# Changing a nanobody's interface with SdhE

The target is the FAD assembly factor SdhE from Gammaproteobacteria.

Target sequence: MHSEPETRNSKLRQLRWRCRRGMLELDILLEGFLQHGYEALDGGQRADFERLLALPDQELLEYLLGTRTSTEGSLAHVIACIRNTSVF

Starting nanobody, numbered sequentially along the chain as the target is: QVQLVESGGGLVRPGGSLRLSCAASGSDSIILQMGWYRQAPGKQRELVARITLSGYIEYADSVKGRFTISRDNAKNAVYLQMNSLKPEDTAVYYCNAIILGNFPKEYWGQGTQVTVSS

Structure prediction before any mutation:
Amino acid sequence: MHSEPETRNSKLRQLRWRCRRGMLELDILLEGFLQHGYEALDGGQRADFERLLALPDQELLEYLLGTRTSTEGSLAHVIACIRNTSVF
Amino acid sequence: QVQLVESGGGLVRPGGSLRLSCAASGSDSIILQMGWYRQAPGKQRELVARITLSGYIEYADSVKGRFTISRDNAKNAVYLQMNSLKPEDTAVYYCNAIILGNFPKEYWGQGTQVTVSS
């Protein structure tokens, strides 16, 4: 039984909740990233991911589908990570 | 592998109508978005209309009220009904799809010519 992972599990549960937007495209892409790509991010990149989750659904979708590009390089990097992560 | 096959282009007089069709084949993956872009000679390719899996639709301002995009998910197809056509609508129209394989990837058709002329 893991006593130390409880804080990480609480953070992941919070993130899963924030990733469930009620828009199928976003739910698929964000939940896939949380499962397969989020752990590889460093602390600054995880903070940038949370900034992305604060965006309105339509703006976030445009970034993740590639129809909008960010001029902020650190945010653009995390967007690319999401777009290049397998959802399986 | 994935192929987008367009049809329905042609020559039509101003005020006329055309219906473009595009079907995706070669993949059972989820199609996150389908749409139509156009490119007139000497100009950059521009969005005409797009429709997402969840049903969100965006039109270019220049075609609102005249064009209608629709999608048949069972056939992996997208359609563009073009009414009240104008000479400035003359362009090669390209089908576009964003398809989820292991990750989302963008695909393009070869294009179909639409010419609106007296």

All structures and binding outcomes here are computational predictions that no measurement has confirmed.

## CDR1 and CDR2 at the target's helices

Does Q33E, in the binder's CDR1, hurt or help predicted binding?

Prediction: It hurts. In the starting design, the binder's Gln33 packs against the target's Leu65. Glutamate is nearly the same shape but negatively charged, and may be costly to strip of water beside a leucine. The mutant cannot be placed reliably on the target, so this is an inference from the old contact. The parent, meaning the best design so far, remains the starting one.

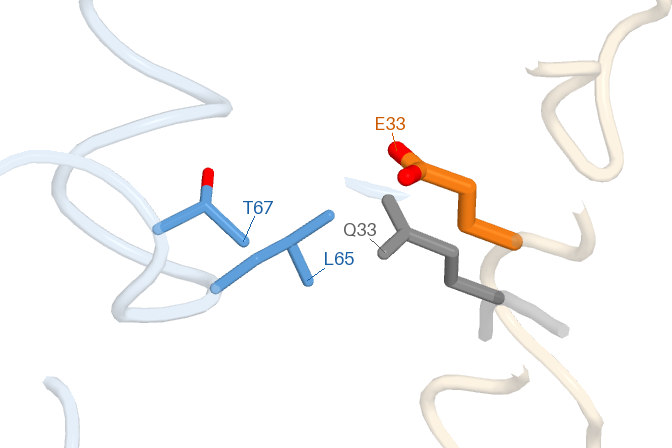
Q33E near the target's Leu65 and Thr67, with the old side chain in gray, the new one in orange and target residues in blue. The close-ups each come from a single predicted structure, whose polar contacts are dashed; the text goes by what most predictions agree on, which may be fewer bonds.

Could L32E, also in CDR1, cost the binder some of its modelled grip?

Prediction: Yes, the grip loosens sharply. The binder's Leu32 rests on the target's Glu25 and Leu65, while the mutant has no dependable bound position. Glutamate would replace a hydrophobic contact and bring a negative charge close to another, both plausible penalties. Leu32 stays.

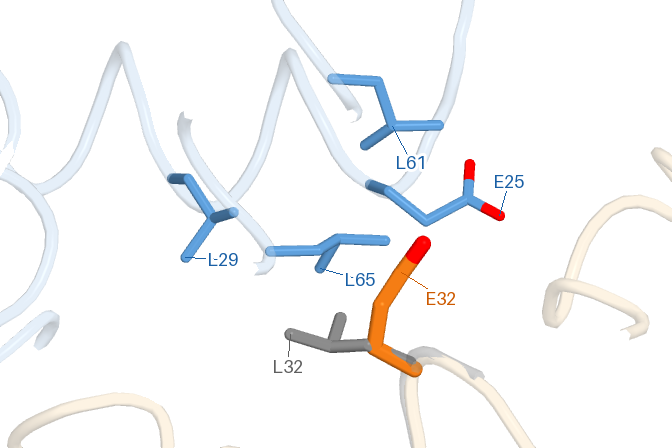
L32E laid onto the parent's pose, with the target's Glu25, Leu29, Leu61 and Leu65.

Would the CDR2 mutant Y56H be expected to bind better or worse than the parent?

Prediction: Neither; about the same. The binder's Tyr56 lies against the target's Gln58, whereas the smaller histidine ring meets the target's Met23. One contact seems to be traded for another of similar worth, and the parent keeps its tyrosine.

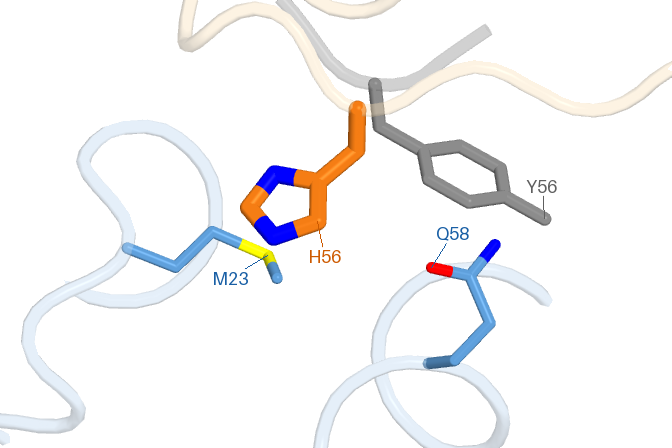
Y56H with the target's Met23 and Gln58.

At the same position, does Y56R help or hurt?

Prediction: It hurts. The tyrosine that meets the target's Gln58 gives way to a long, flexible, positively charged side chain, and the modelled binding arrangement becomes uncertain. Since histidine is tolerated, arginine's length or charge is a likelier cause than the loss of tyrosine. The change is dropped.

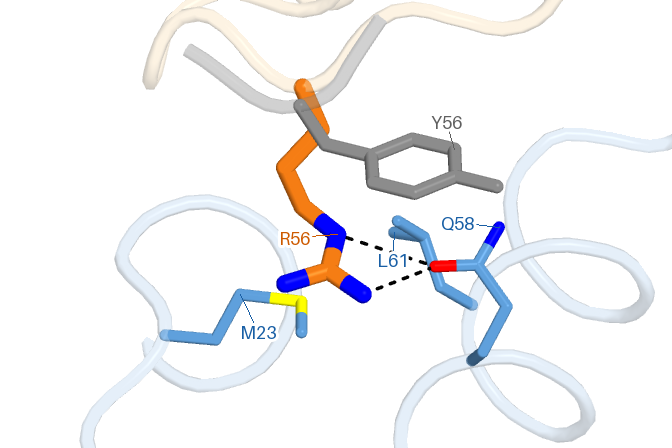
Y56R with the target's Met23, Gln58 and Leu61.

Could S29G, in CDR1, weaken the binder's predicted hold?

Prediction: No, the hold tightens. Neither the binder's Ser29 nor its replacement touches the target consistently, so contacts do not explain the gain. Glycine permits backbone angles that other residues disfavor, and might let the loop settle more easily. This mutant becomes the parent.

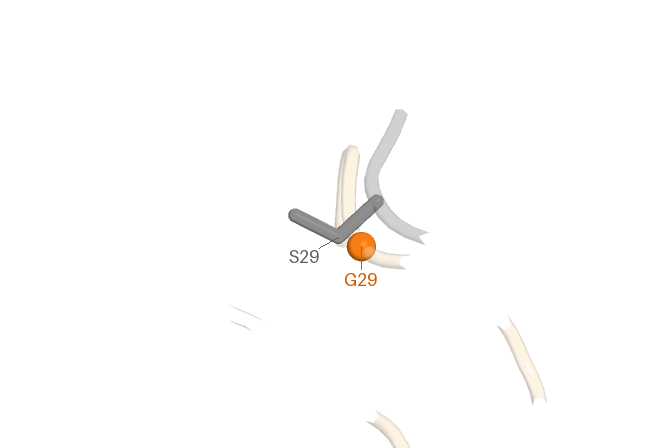
S29G, with no target residue close enough to be drawn.

## CDR3 and the target's leucines

Would P104V, in CDR3, make a better or worse binder than the parent?

Prediction: Better. The binder's Pro104 packs against the target's Leu29. Valine instead lies against the target's Arg83 and forms a backbone-to-backbone hydrogen bond with it. Proline has no amide hydrogen to donate, so freeing this backbone position is a plausible source of the gain.

Elsewhere, the binder's Ile30 gains a contact with the target's Ile28, while the binder's Asn102 loses its backbone bond to the target's Val87. The outcome may reflect this whole rearrangement. P104V is carried forward alongside S29G.

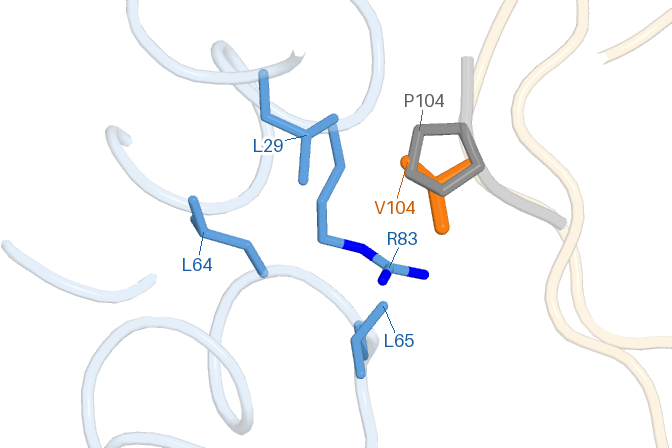
P104V with the target's Leu29, Leu64, Leu65 and Arg83.

Does the neighboring change F103Y hurt or help modelled binding?

Prediction: Neither. At binder position 103, both rings sit against the target's Asn84. Tyrosine's added hydroxyl picks up no hydrogen bond to the target, which fits the unchanged outcome. Phe103 is retained.

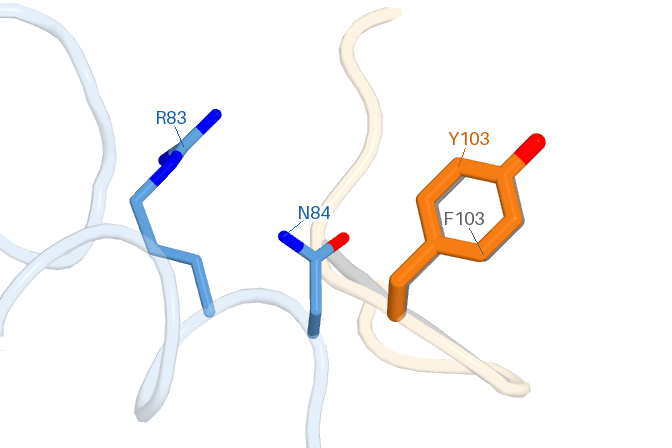
F103Y with the target's Arg83 and Asn84.

Could I98G, in CDR3, cost the binder some grip?

Prediction: Yes, a great deal. The binder's Ile98 makes a hydrophobic contact with the target's Leu65. Glycine has no side chain to offer, and the mutant finds no convincing placement. Lost packing is a likely cause, though glycine may also make the base of the loop floppier. Ile98 stays.

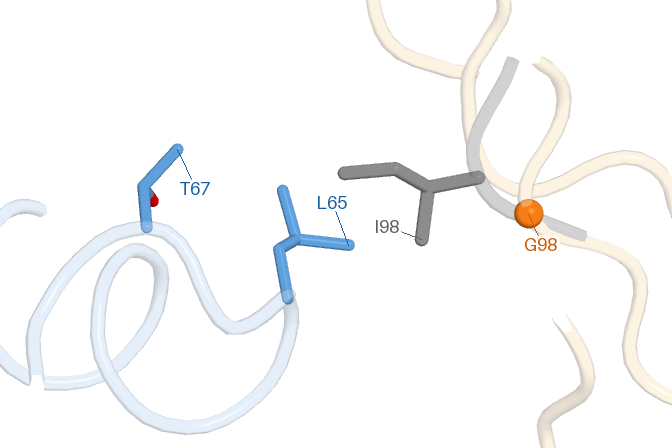
I98G with the target's Leu65 and Thr67.

Would the CDR1 mutant L32Y be expected to bind better or worse than the parent?

Prediction: Much worse. In this parent, the binder's Leu32 nestles among the target's Glu25, Leu29 and Leu65. With tyrosine, no trustworthy complex emerges. A long, rigid ring with a polar tip probably fits this space poorly, suggesting that shape matters here as well as charge. The change is set aside.

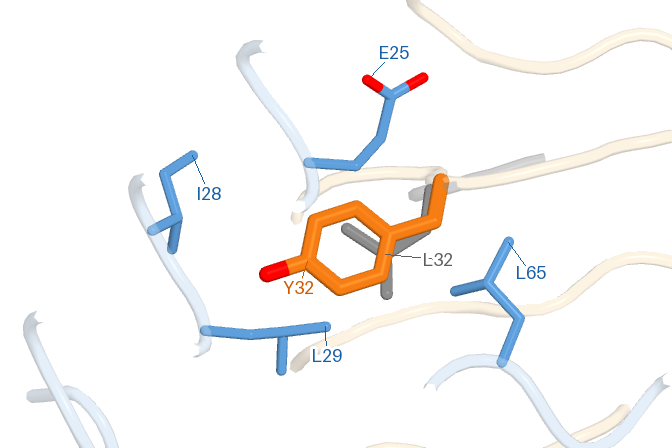
L32Y with the target's Glu25, Ile28, Leu29 and Leu65.

## CDR3 along the target's C-terminal tail

Does L100V, in CDR3, hurt or help predicted binding?

Prediction: It helps. Leucine and valine at binder position 100 both pack against the target's Leu29 and Val87, and the differences appear next door. The binder's Gly101 gains a backbone-to-backbone hydrogen bond with the target's Val87. The binder's Asn102 now bonds to the target's Ser86 through both backbone and side chain, although the binder's Gln33 comes away from the target's Leu65.

The shorter valine may let the loop lie closer to the tail while keeping its hydrophobic contacts. L100V joins S29G and P104V in the parent.

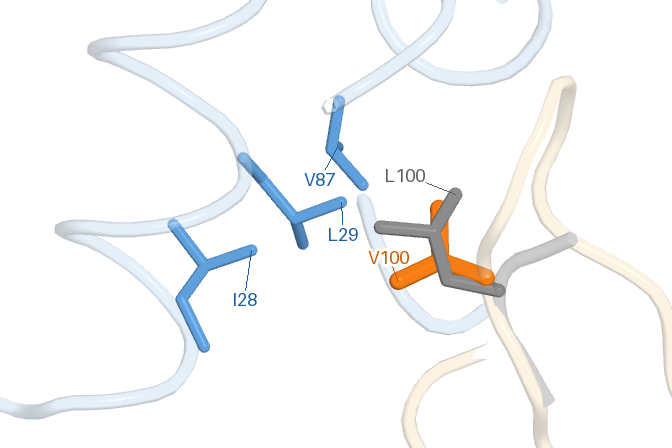
L100V with the target's Ile28, Leu29 and Val87.

Could G101N loosen the binder's modelled grip?

Prediction: No, the grip stays about as before. Asparagine at binder position 101 preserves glycine's backbone bond to the target's Val87, adds a backbone hydrogen bond to the target's Ser86 and touches its Phe88. The extra contacts bring no clear gain, perhaps because an exposed tail can bond to water just as readily. Gly101 remains.

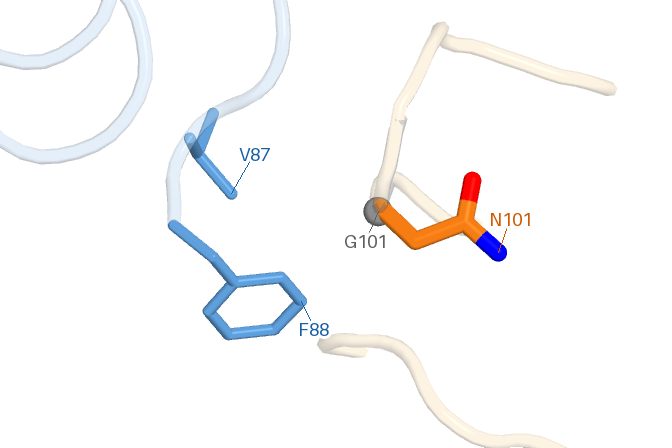
G101N with the target's Val87 and Phe88.

Would the V100Q mutant bind better or worse than the parent?

Prediction: Worse. Like valine, glutamine at binder position 100 lies against the target's Leu29 and Val87, and it adds a hydrogen bond to the backbone of the target's Thr85. However, the binder's Gly101 loses its bond to the target's Val87, and the binder's Asn102 loses its side-chain bond to the target's Ser86.

Both lost bonds are also absent with leucine at this position, which suggests that longer side chains disturb the loop's fit along the tail. Val100 is kept.

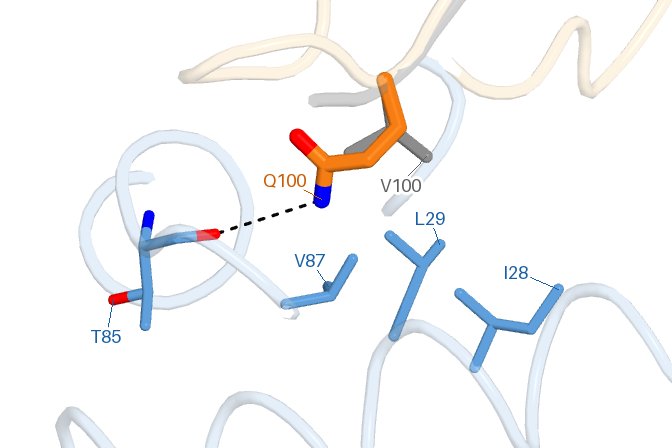
V100Q with the target's Ile28, Leu29, Thr85 and Val87.

## Contacts across the CDR loops

Does L32R, in CDR1, help or hurt?

Prediction: It hurts badly. The binder's Leu32 contacts the target's Glu25, Leu29 and Leu65. Arginine could in principle pair with that glutamate, but the mutant yields no reliable bound structure. Fitting a long, charged group beside two leucines probably costs more than a salt bridge could repay. The parent is unchanged.

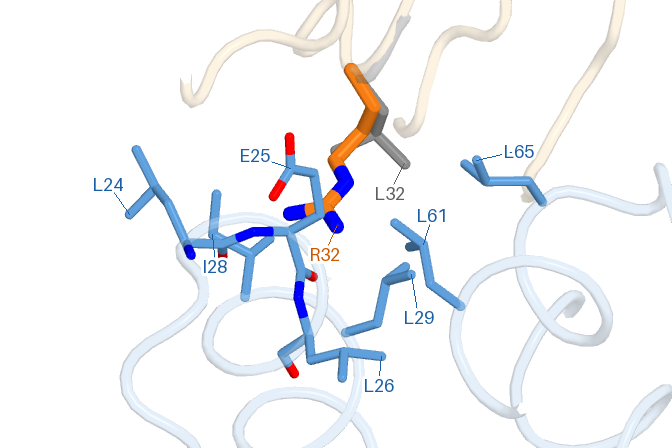
L32R laid onto the parent's pose, with target residues including Glu25, Ile28, Leu29 and Leu65.

Could Y56T, in CDR2, cost the binder some of its predicted hold?

Prediction: No, the hold is much the same. The binder's Tyr56 touches the target's Gln58, while threonine makes no lasting contact. Meanwhile, the binder's Gln33 regains its contact with the target's Leu65. Either this compensates or the ring contributes little to begin with. The parent keeps Tyr56.

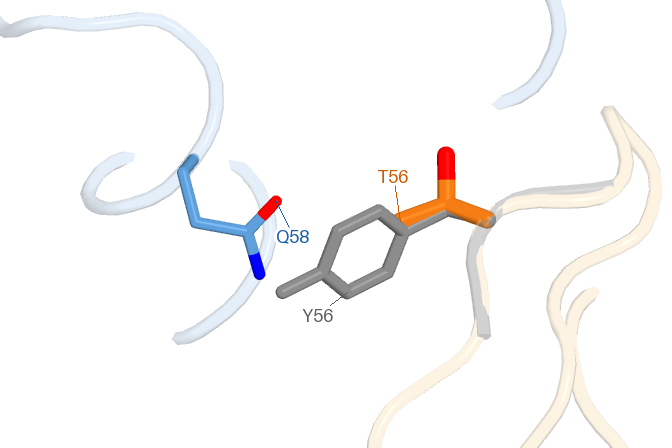
Y56T with the target's Gln58.

Would the CDR3 mutant N102Y be expected to bind better or worse than the parent?

Prediction: Neither; they are about level. Tyrosine at binder position 102 keeps the backbone bond to the target's Ser86, but exchanges asparagine's side-chain bond to that serine for packing against the target's Phe88. The backbone pairing, which both residues can supply, may be the more important feature. Asn102 stays.

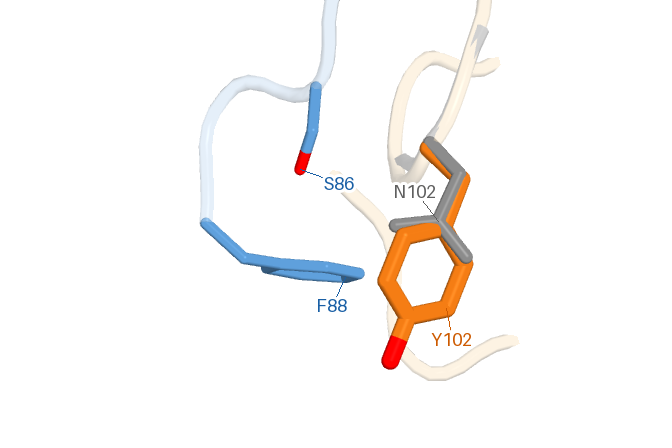
N102Y with the target's Ser86 and Phe88.

Does D28I, in CDR1, hurt or help modelled binding?

Prediction: Neither. The binder's Asp28 only grazes the target's Phe88, and isoleucine finds no consistent partner. A hydrophobic side chain presumably offers little when it has nothing to pack against. The change is not adopted.

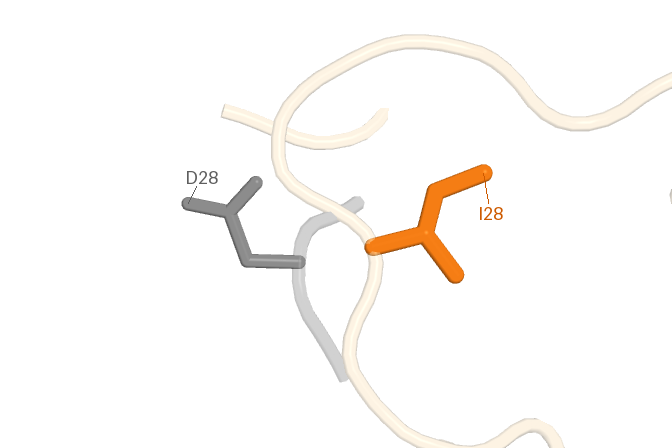
D28I, with no target residue near enough to be drawn.

Could L32G, in the same loop, loosen the binder's grip?

Prediction: Yes, greatly. Where the binder's Leu32 sits against the target's Glu25, Leu29 and Leu65, glycine only brushes Glu25 and Leu65. The binder's Leu53 also loses its packing against the target's Glu25. Glycine adds neither charge nor bulk, so the result suggests that leucine actively contributes by filling this space. Leu32 is retained.

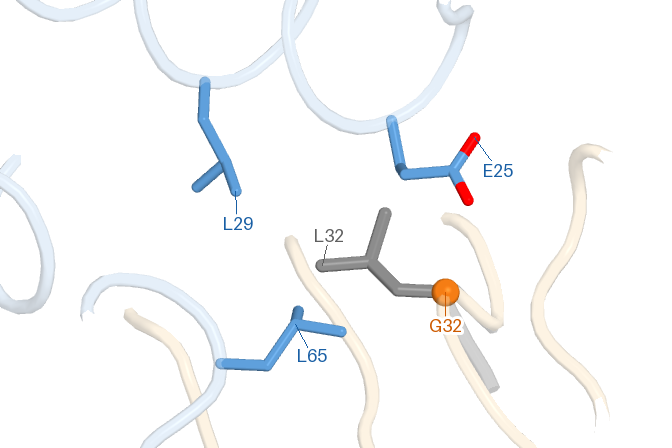
L32G with the target's Glu25, Leu29 and Leu65.

## The whole interface

The best design carries S29G, L100V and P104V. It is predicted to bind far better than the starting nanobody, and its interface is modelled with confidence.

Final sequence: QVQLVESGGGLVRPGGSLRLSCAASGSDGIILQMGWYRQAPGKQRELVARITLSGYIEYADSVKGRFTISRDNAKNAVYLQMNSLKPEDTAVYYCNAIIVGNFVKEYWGQGTQVTVSS

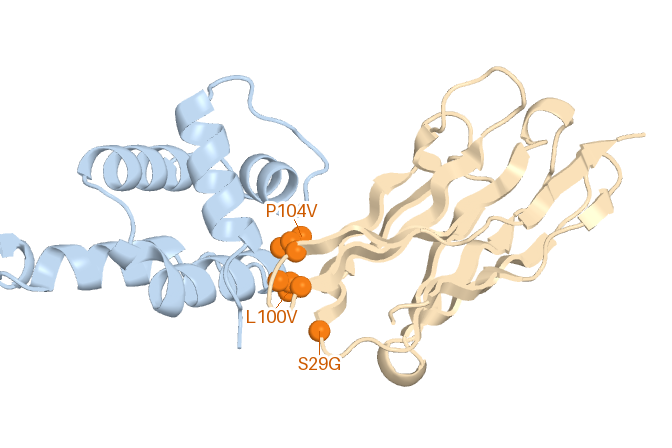
The final complex, with the target in pale blue, the binder in pale orange and the side chains that differ from the start as orange spheres.

The predictions favor well-fitted hydrophobic side chains against the target's Leu29 and Leu65. Binder position 32 prefers leucine by a wide margin over glutamate, arginine, tyrosine and glycine. Ile98 supplies further packing against the target's Leu65, and Ile30 covers the target's Ile28.

Along the target's stretch from Arg83 to Val87, they favor a CDR3 that can pair backbone to backbone. Compact valine suits binder position 100 better than leucine or glutamine, and valine suits position 104 better than proline. Binder positions 101 to 103 tolerate the alternatives tried, as does 28, and glycine is favored over serine at 29 without a direct contact.

In CDR2, the binder's Thr52, Leu53 and Ser54 hydrogen-bond to the target's Glu25 in both the starting and final models, although no mutant tests their contribution. The predictions argue against charge, excess bulk or a gap at binder position 32, and against glutamate at 33, arginine at 56 and glycine at 98.